Side-chain changes in a minibinder against a DUF2267 protein

A tryptophan, set in a loop just beyond a helix rich in nonpolar residues, is the landmark of this site on a bacterial DUF2267 domain-containing protein. The binder is an 82-residue minibinder with two helices. All structures and outcomes here are computed predictions, and none has been tested by experiment.

Target sequence: MSATGLDVFDTTLHKTNAWLKELMEELGLHDRHDAYHALRATLHALRDRLPIEEIAQLGAQLPMLVRGFYYEGWDPTDTPLRDRRPEAFLALVAQEFPSDELIDPEPIARAVFRVLARRVSEGEIEDVKHVLPAGIREFWP

Starting binder: DDDDFIFSDEDIEFAMKIANGASQEIPTELEKLEDDDDDDDDDEEKEKIQFAILLLKKYHEFMKQFLEFLEEKRKEEEEEEQ

In silico complex, binder last:
Amino acid sequence: MSATGLDVFDTTLHKTNAWLKELMEELGLHDRHDAYHALRATLHALRDRLPIEEIAQLGAQLPMLVRGFYYEGWDPTDTPLRDRRPEAFLALVAQEFPSDELIDPEPIARAVFRVLARRVSEGEIEDVKHVLPAGIREFWP
Amino acid sequence: DDDDFIFSDEDIEFAMKIANGASQEIPTELEKLEDDDDDDDDDEEKEKIQFAILLLKKYHEFMKQFLEFLEEKRKEEEEEEQ
């Protein structure tokens, strides 16, 4: 007898690998671990700029494993963050990478947003973009 | 691709690392808000936070179950290789 939970587990692993493979192609990466860090860092920075209801709506369209690390470390009492500057957003993306690595967060954020725009419904992406400050909205395709 | 995804040791280890990180406990201060009765002050903010805590508990539990699934998967592959 197969459990619905087992089907979800197989499916989410396949979908997560597909997301990471696409991001690797966008960024020219050959290490899945690097794509995971890029996706996680950008999702956290984006999540922390959204009101709770939008965080939940976007999360519902992520593969379950991606959704799991999207929620990792979230403090709902401290969101959305007030600093509207795009450089503050990019600094949050950079913070989640090992401190001994130089990274450029802007291409990373742009690549993740392209992947989101292809895999999340158009209506949800427009809702997300609508609540973001204009400077951060510019990173979207 | 119609083939089932073959779960290599590296795929399983990678997924276990992700799920273990995401299964961390919910912060104690948020759990205190969940356990307290609401005041009469009615707090839309408290209701939103309670909703967020429910979401976090749901996905925390999912990640724990996913870890168990991954460990079972690894054991099954070891047995088949013998």

The binder's N-terminal loop starts out against target D10, L13 and H14. Its helix 1 runs past target R32, H33 and Y36 toward G68. Helix 2 stretches from the target loop holding the tryptophan, W74, across target Y71, M64 and L65 to F9. Each mutant is made from the current lead, the best design so far, and every change is in the binder.

1. The predicted effect of A22Y on binding, judged against the starting design, is a reduction. A22, in helix 1, rests against target G68, and with tyrosine there the binder can no longer be placed on the target with confidence. Alanine opposite glycine lets two helices approach closely, so the ring probably needs more room than the gap offers. A22 stays.

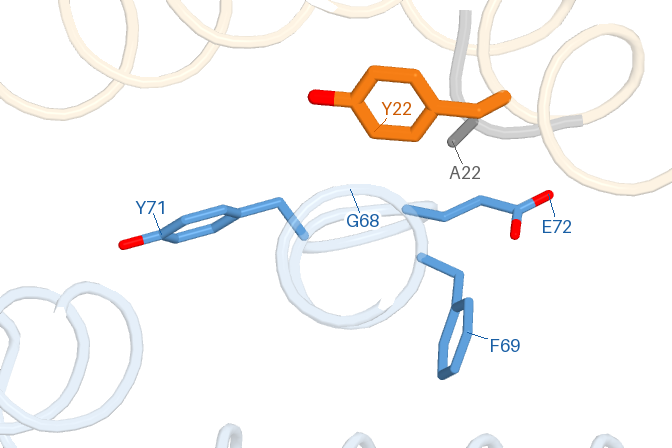
A22Y is shown with target G68, F69, Y71 and E72, with the old side chain in gray, the new one in orange and target residues in blue. Each close-up shows one of several predicted models, with close polar atoms joined by dashes; the text goes by what most predictions agree on, which may be fewer bonds.

2. Once L56P is introduced, the binder is predicted to hold the target more loosely. L56, in helix 2, lies against the rings of target Y71 and W74, and the mutant yields no reliable bound arrangement. Proline lacks both leucine's reach and the backbone NH that a helix needs for hydrogen bonding, so it may disturb the contact and the helix together. The change is dropped.

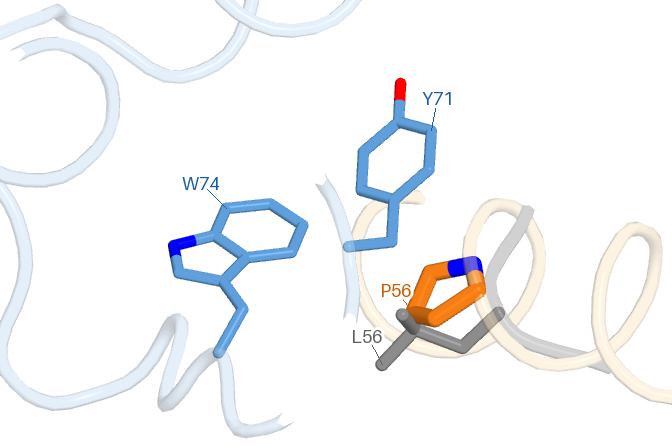
L56P is shown beside target Y71 and W74.

3. Note: M63D is expected to leave the complex about as stable as before. M63, in helix 2, touches target L65 and G68, whereas aspartate finds no lasting partner. Elsewhere, hydrogen bonds appear from the binder's A22 backbone to target E72, and from binder K48 to the backbone of target P76 and T79. These may offset the lost nonpolar contact. With no clear gain, M63 stays.

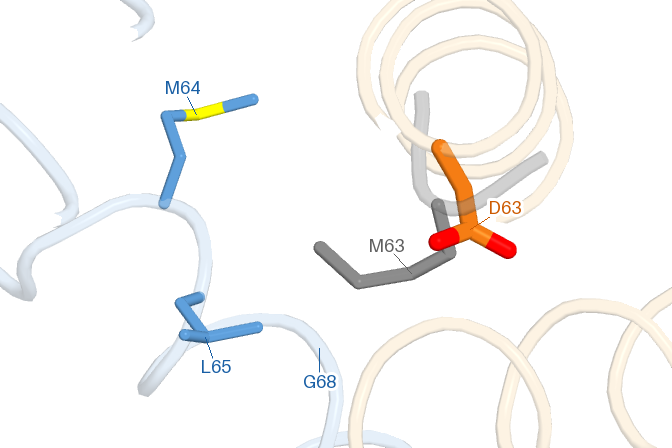
M63D is shown with target M64, L65 and G68.

4. Mutant F7L/L56W, predicted effect: unfavorable for binding. In the current lead, F7 of the N-terminal loop covers target D10, L13 and H14, while binder L56 meets target Y71 and W74. The mutant's placement is too uncertain for its contacts to be read. Leucine may underfill the first site or tryptophan may crowd the second, but this pair cannot separate the two. Neither is kept.

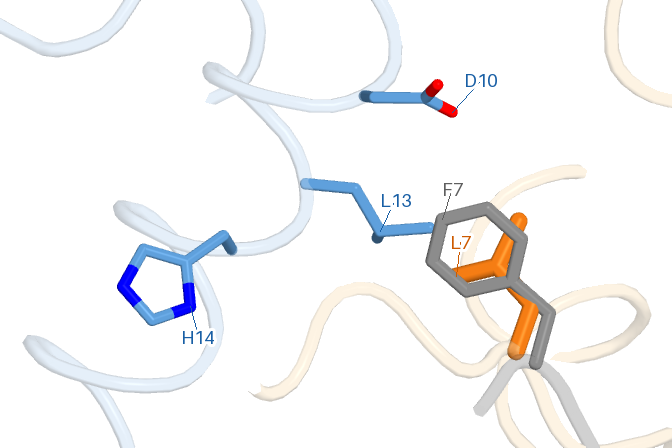
F7L is shown with target D10, L13 and H14.

5. The Y59L mutant is predicted to bind more strongly. Y59, in helix 2, contacts target M64, R67 and Y71 and hydrogen bonds to R67. Leucine gives up that bond and M64, keeps its packing against R67 and Y71, and adds target G68. Binder A22 also gains contact with target E72, including a backbone hydrogen bond. A smaller nonpolar side chain may let both helices settle better around the target's glycine. Y59L is carried forward.

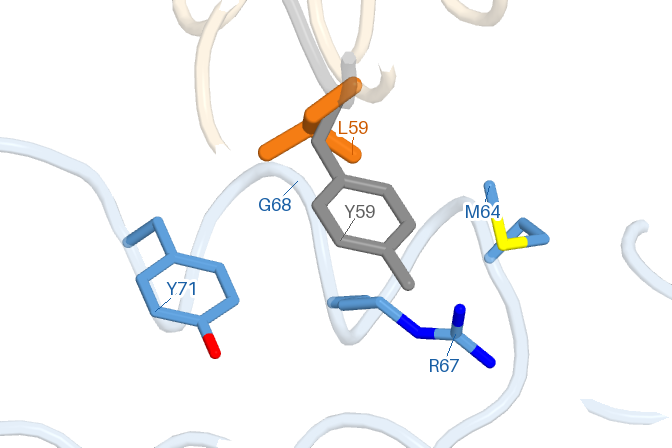
Y59L is shown among target M64, R67, G68 and Y71.

6. The computed effect of D36R on binding, judged against the current lead, is a large improvement. D36, in the loop between the helices, has no consistent contact with the target, while arginine reaches target T77. Binder E29 also trades a hydrogen bond to the backbone of target G73 for packing against it. These modest shifts do not fully explain the gain; a positive charge may also ease repulsion within this very acidic binder loop. D36R joins Y59L.

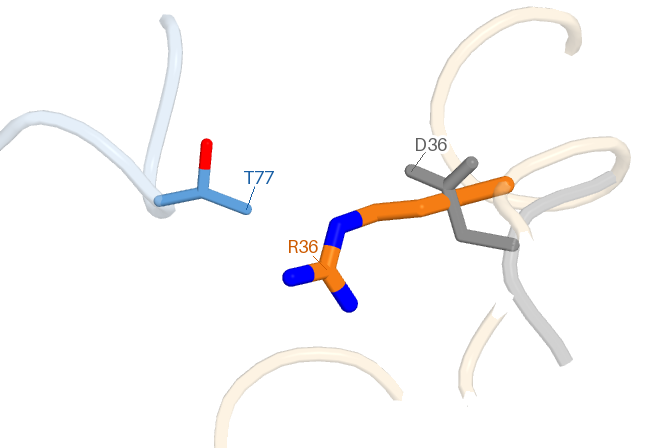
D36R is shown next to target T77.

7. With F66L in place, the modelled binder holds the target more loosely. F66, in helix 2, spans target F9, T12 and L65, and leucine retains F9 and L65 but loses T12. The broad ring probably fills the space between these two target helices better than a shorter, branched side chain can, even though both are hydrophobic. F66 stays.

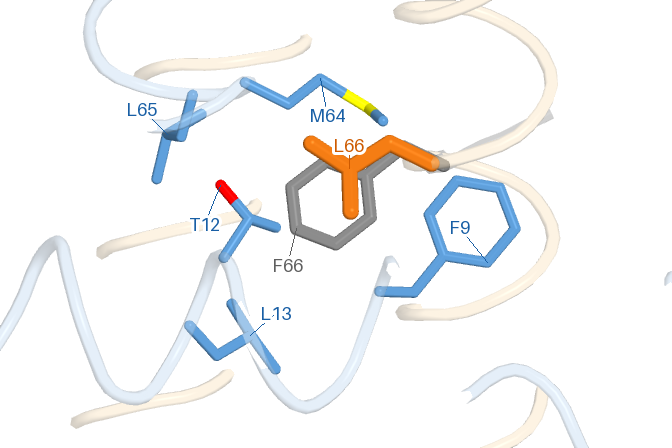
F66L is shown with target F9, T12, L13, M64 and L65.

8. Note: A22Y/L59Y is expected to weaken the complex greatly. Binder Y22 touches target G68, F69 and E72 but lacks alanine's backbone hydrogen bond to E72. The restored Y59 meets only target Y71, losing R67 and G68. Binder I18 leaves target F69, although binder L55 and M63 pick up target W74 and L65, respectively. Each tyrosine has already fared worse than the smaller residue in a single change, which suggests crowding around target G68. Both are dropped.

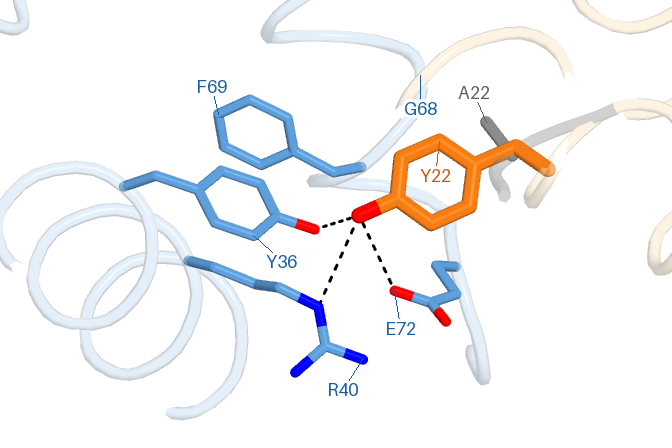
A22Y is shown with target Y36, R40, G68, F69 and E72.

9. Mutant D2H/K48I, predicted effect: strongly unfavorable for binding. D2, in the N-terminal loop, only grazes target H14, and histidine makes no stable contact. In helix 2, position 48 lies against target I52 as either lysine or isoleucine. The contacts do not account for so large a loss. Both changes remove a charge, which could matter, but neither is tested alone. The current lead stands.

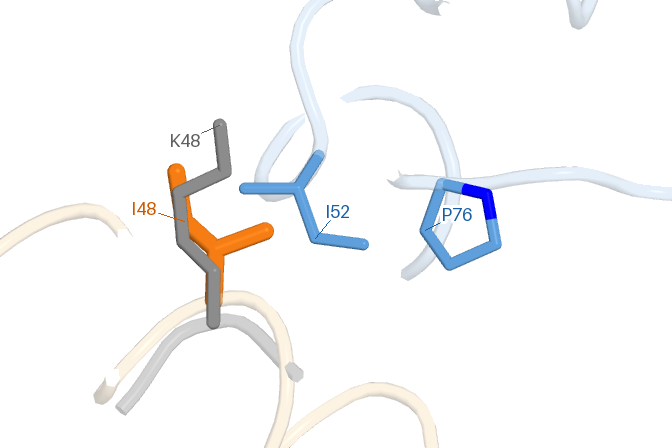
K48I is shown with target I52 and P76.

10. The G21I mutant is predicted to bind about as strongly as the current lead. G21, in helix 1, brushes target E72, and isoleucine lightly touches both target Y36 and E72. Meanwhile, binder L55 loses its contact with target A56. The position seems to have room for a larger side chain without burying much of it. The change is not adopted here.

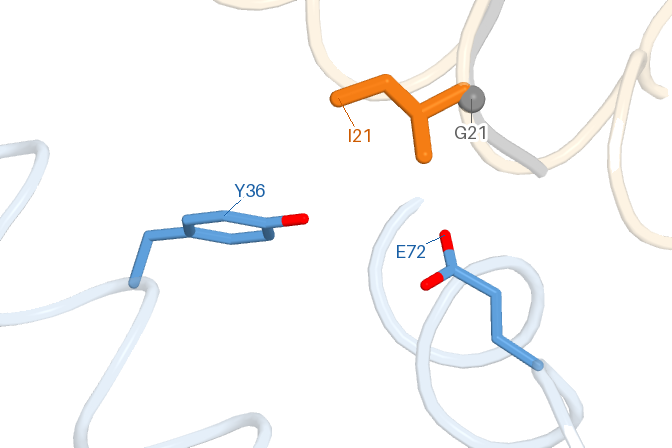
G21I is shown near target Y36 and E72.

11. The predicted effect of G21I/F69Y on binding, judged against the current lead, is an improvement. I21 again only skims target Y36 and E72. Binder F69, in helix 2, rests on target F9 and D10; tyrosine keeps both, adds target L6 and hydrogen bonds to D10. Binder M63 also gains target L65. Since G21I alone is neutral, the tyrosine is the likely source of the gain, perhaps because its hydroxyl suits the acidic rim of a nonpolar patch, though the two changes could cooperate. Both are carried forward.

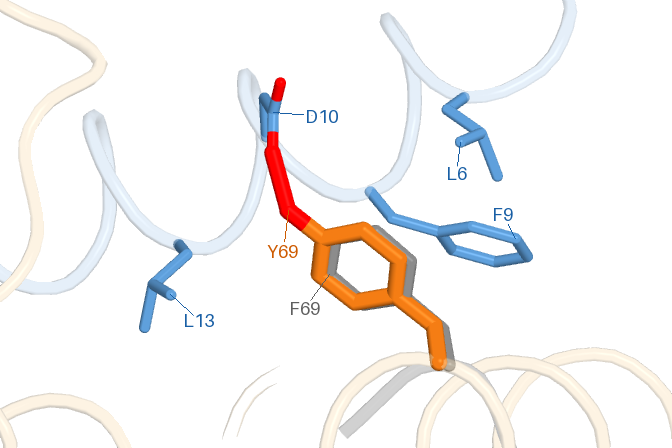
F69Y is shown with target L6, F9, D10 and L13.

12. Once A19P is introduced, the binder is expected to hold the target far more loosely. A19 makes only glancing contact with target L65, yet the mutant has no dependable bound position. With so little direct contact to lose, the likelier cause is structural. Proline inside helix 1 may bend or unwind the stretch that presents binder I18 and A22 to the target. A19 stays.

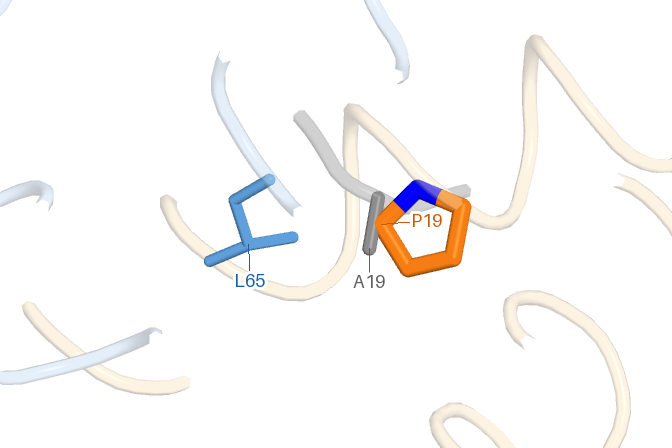
A19P is shown beside target L65.

13. Note: F7L, this time alone, is expected to weaken the complex greatly. Phenylalanine covers target D10, L13 and H14, while leucine reaches only L13. Binder F5 also loses target D10, and binder K48 loses its hydrogen bond to the backbone of target P76. The flat ring appears to anchor the N-terminal loop across the target helix. This fits mutant 4, although it leaves the effect of L56W unknown. F7 stays.

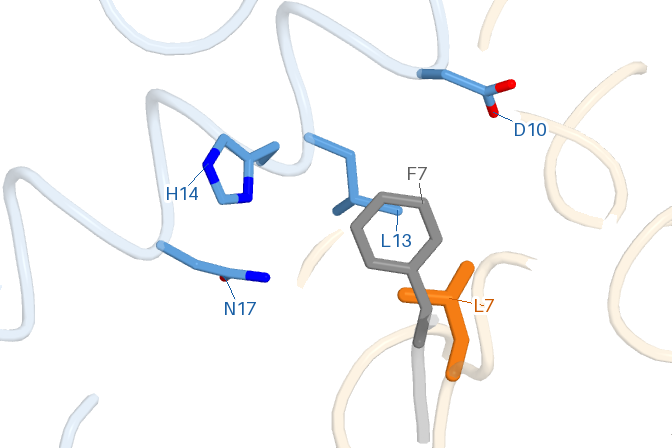
F7L is shown with target D10, L13, H14 and N17.

14. Mutant F5Y/A15G, computed effect: unfavorable for binding. In the N-terminal loop, Y5 keeps phenylalanine's contacts with target D10 and H14 and adds T11. Position 15, in helix 1, remains in marginal contact with target L13 and L65, and the backbone of binder E10 gains a hydrogen bond to target R32. These contacts do not explain the loss. Glycine's flexibility may destabilize the helix, but that change is not isolated. Neither is kept.

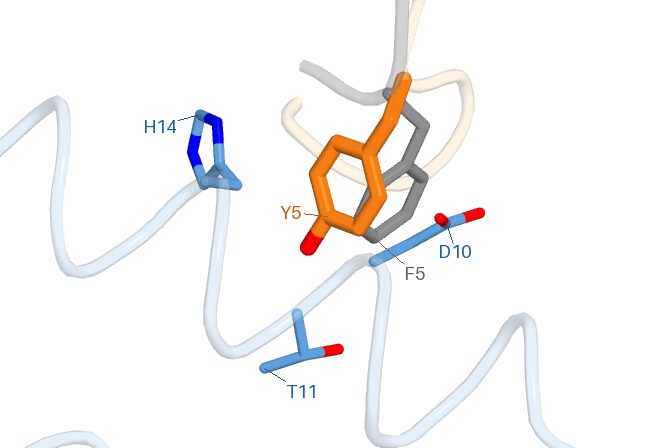
F5Y is shown with target D10, T11 and H14.

15. The F14M mutant is predicted to bind much less strongly. F14, in helix 1, sits among target L20, R32, H33 and Y36, and methionine keeps all but L20. Farther along, binder A22 loses its packing and hydrogen bond with target E72, binder E29 leaves target G73, and binder E25 lies close to the like charge of E72. The rigid ring probably seats the whole helix in a way flexible methionine cannot. F14 stays.

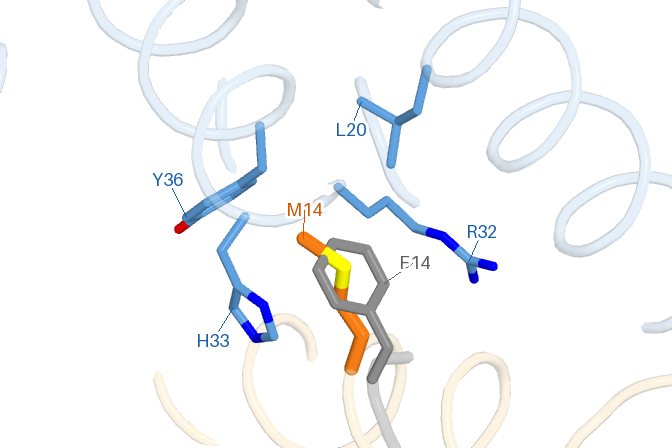
F14M is shown among target L20, R32, H33 and Y36.

16. The predicted effect of F5Y/E25Y on binding, judged against the current lead, is roughly neutral. Y5 touches target D10 and H14 just as F5 does. In helix 1, E25 lies against target E72; tyrosine adds target Y71 and hydrogen bonds to the backbone of target G68 and E72. Binder F66 and L70 gain target L13. However, binder A22 loses its contact and hydrogen bond with target E72, and binder E29 loses target G73, so gains and losses may cancel. Neither change is kept.

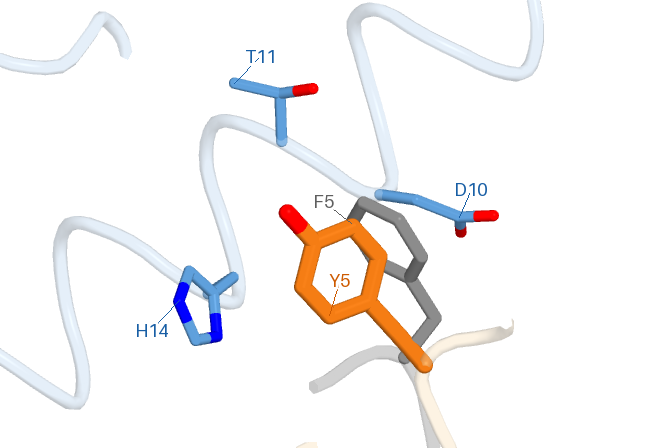
F5Y is shown alongside target D10, T11 and H14.

The best design overall is mutant 11, which carries G21I/D36R/Y59L/F69Y. It is predicted to bind far better than the starting design, and its interface is modelled with confidence.

Final binder: DDDDFIFSDEDIEFAMKIANIASQEIPTELEKLEDRDDDDDDDEEKEKIQFAILLLKKLHEFMKQFLEYLEEKRKEEEEEEQ

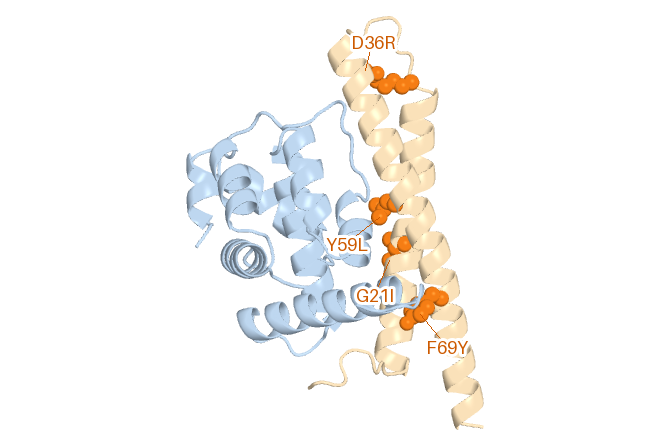
The whole final complex is shown with the target in pale blue, the binder in pale orange and the side chains that differ from the start as orange spheres.

Against this target, the predictions favor aromatic rings at the main anchors: binder F7 across target D10, L13 and H14, binder F14 reaching target L20, and binder F66 between target F9, T12 and L65. Leucine at 7 or 66 and methionine at 14 all fall short. At binder position 69 they appear to favor tyrosine, which can both pack and hydrogen bond to target D10, though it is tested only alongside I21.

Opposite target G68, the predictions favor compact nonpolar side chains over tyrosine, with alanine at binder position 22 and leucine at 59. Binder L56 remains against target Y71 and W74, and arginine is much preferred to aspartate at binder position 36, near target T77. Binder positions 21 and 63 tolerate the changes tried. The things to avoid are proline within either helix, bulk opposite the target's glycine, and the loss of an anchoring ring. Extra hydrogen bonds do not by themselves ensure better predicted binding, so each change needs judging across the whole interface.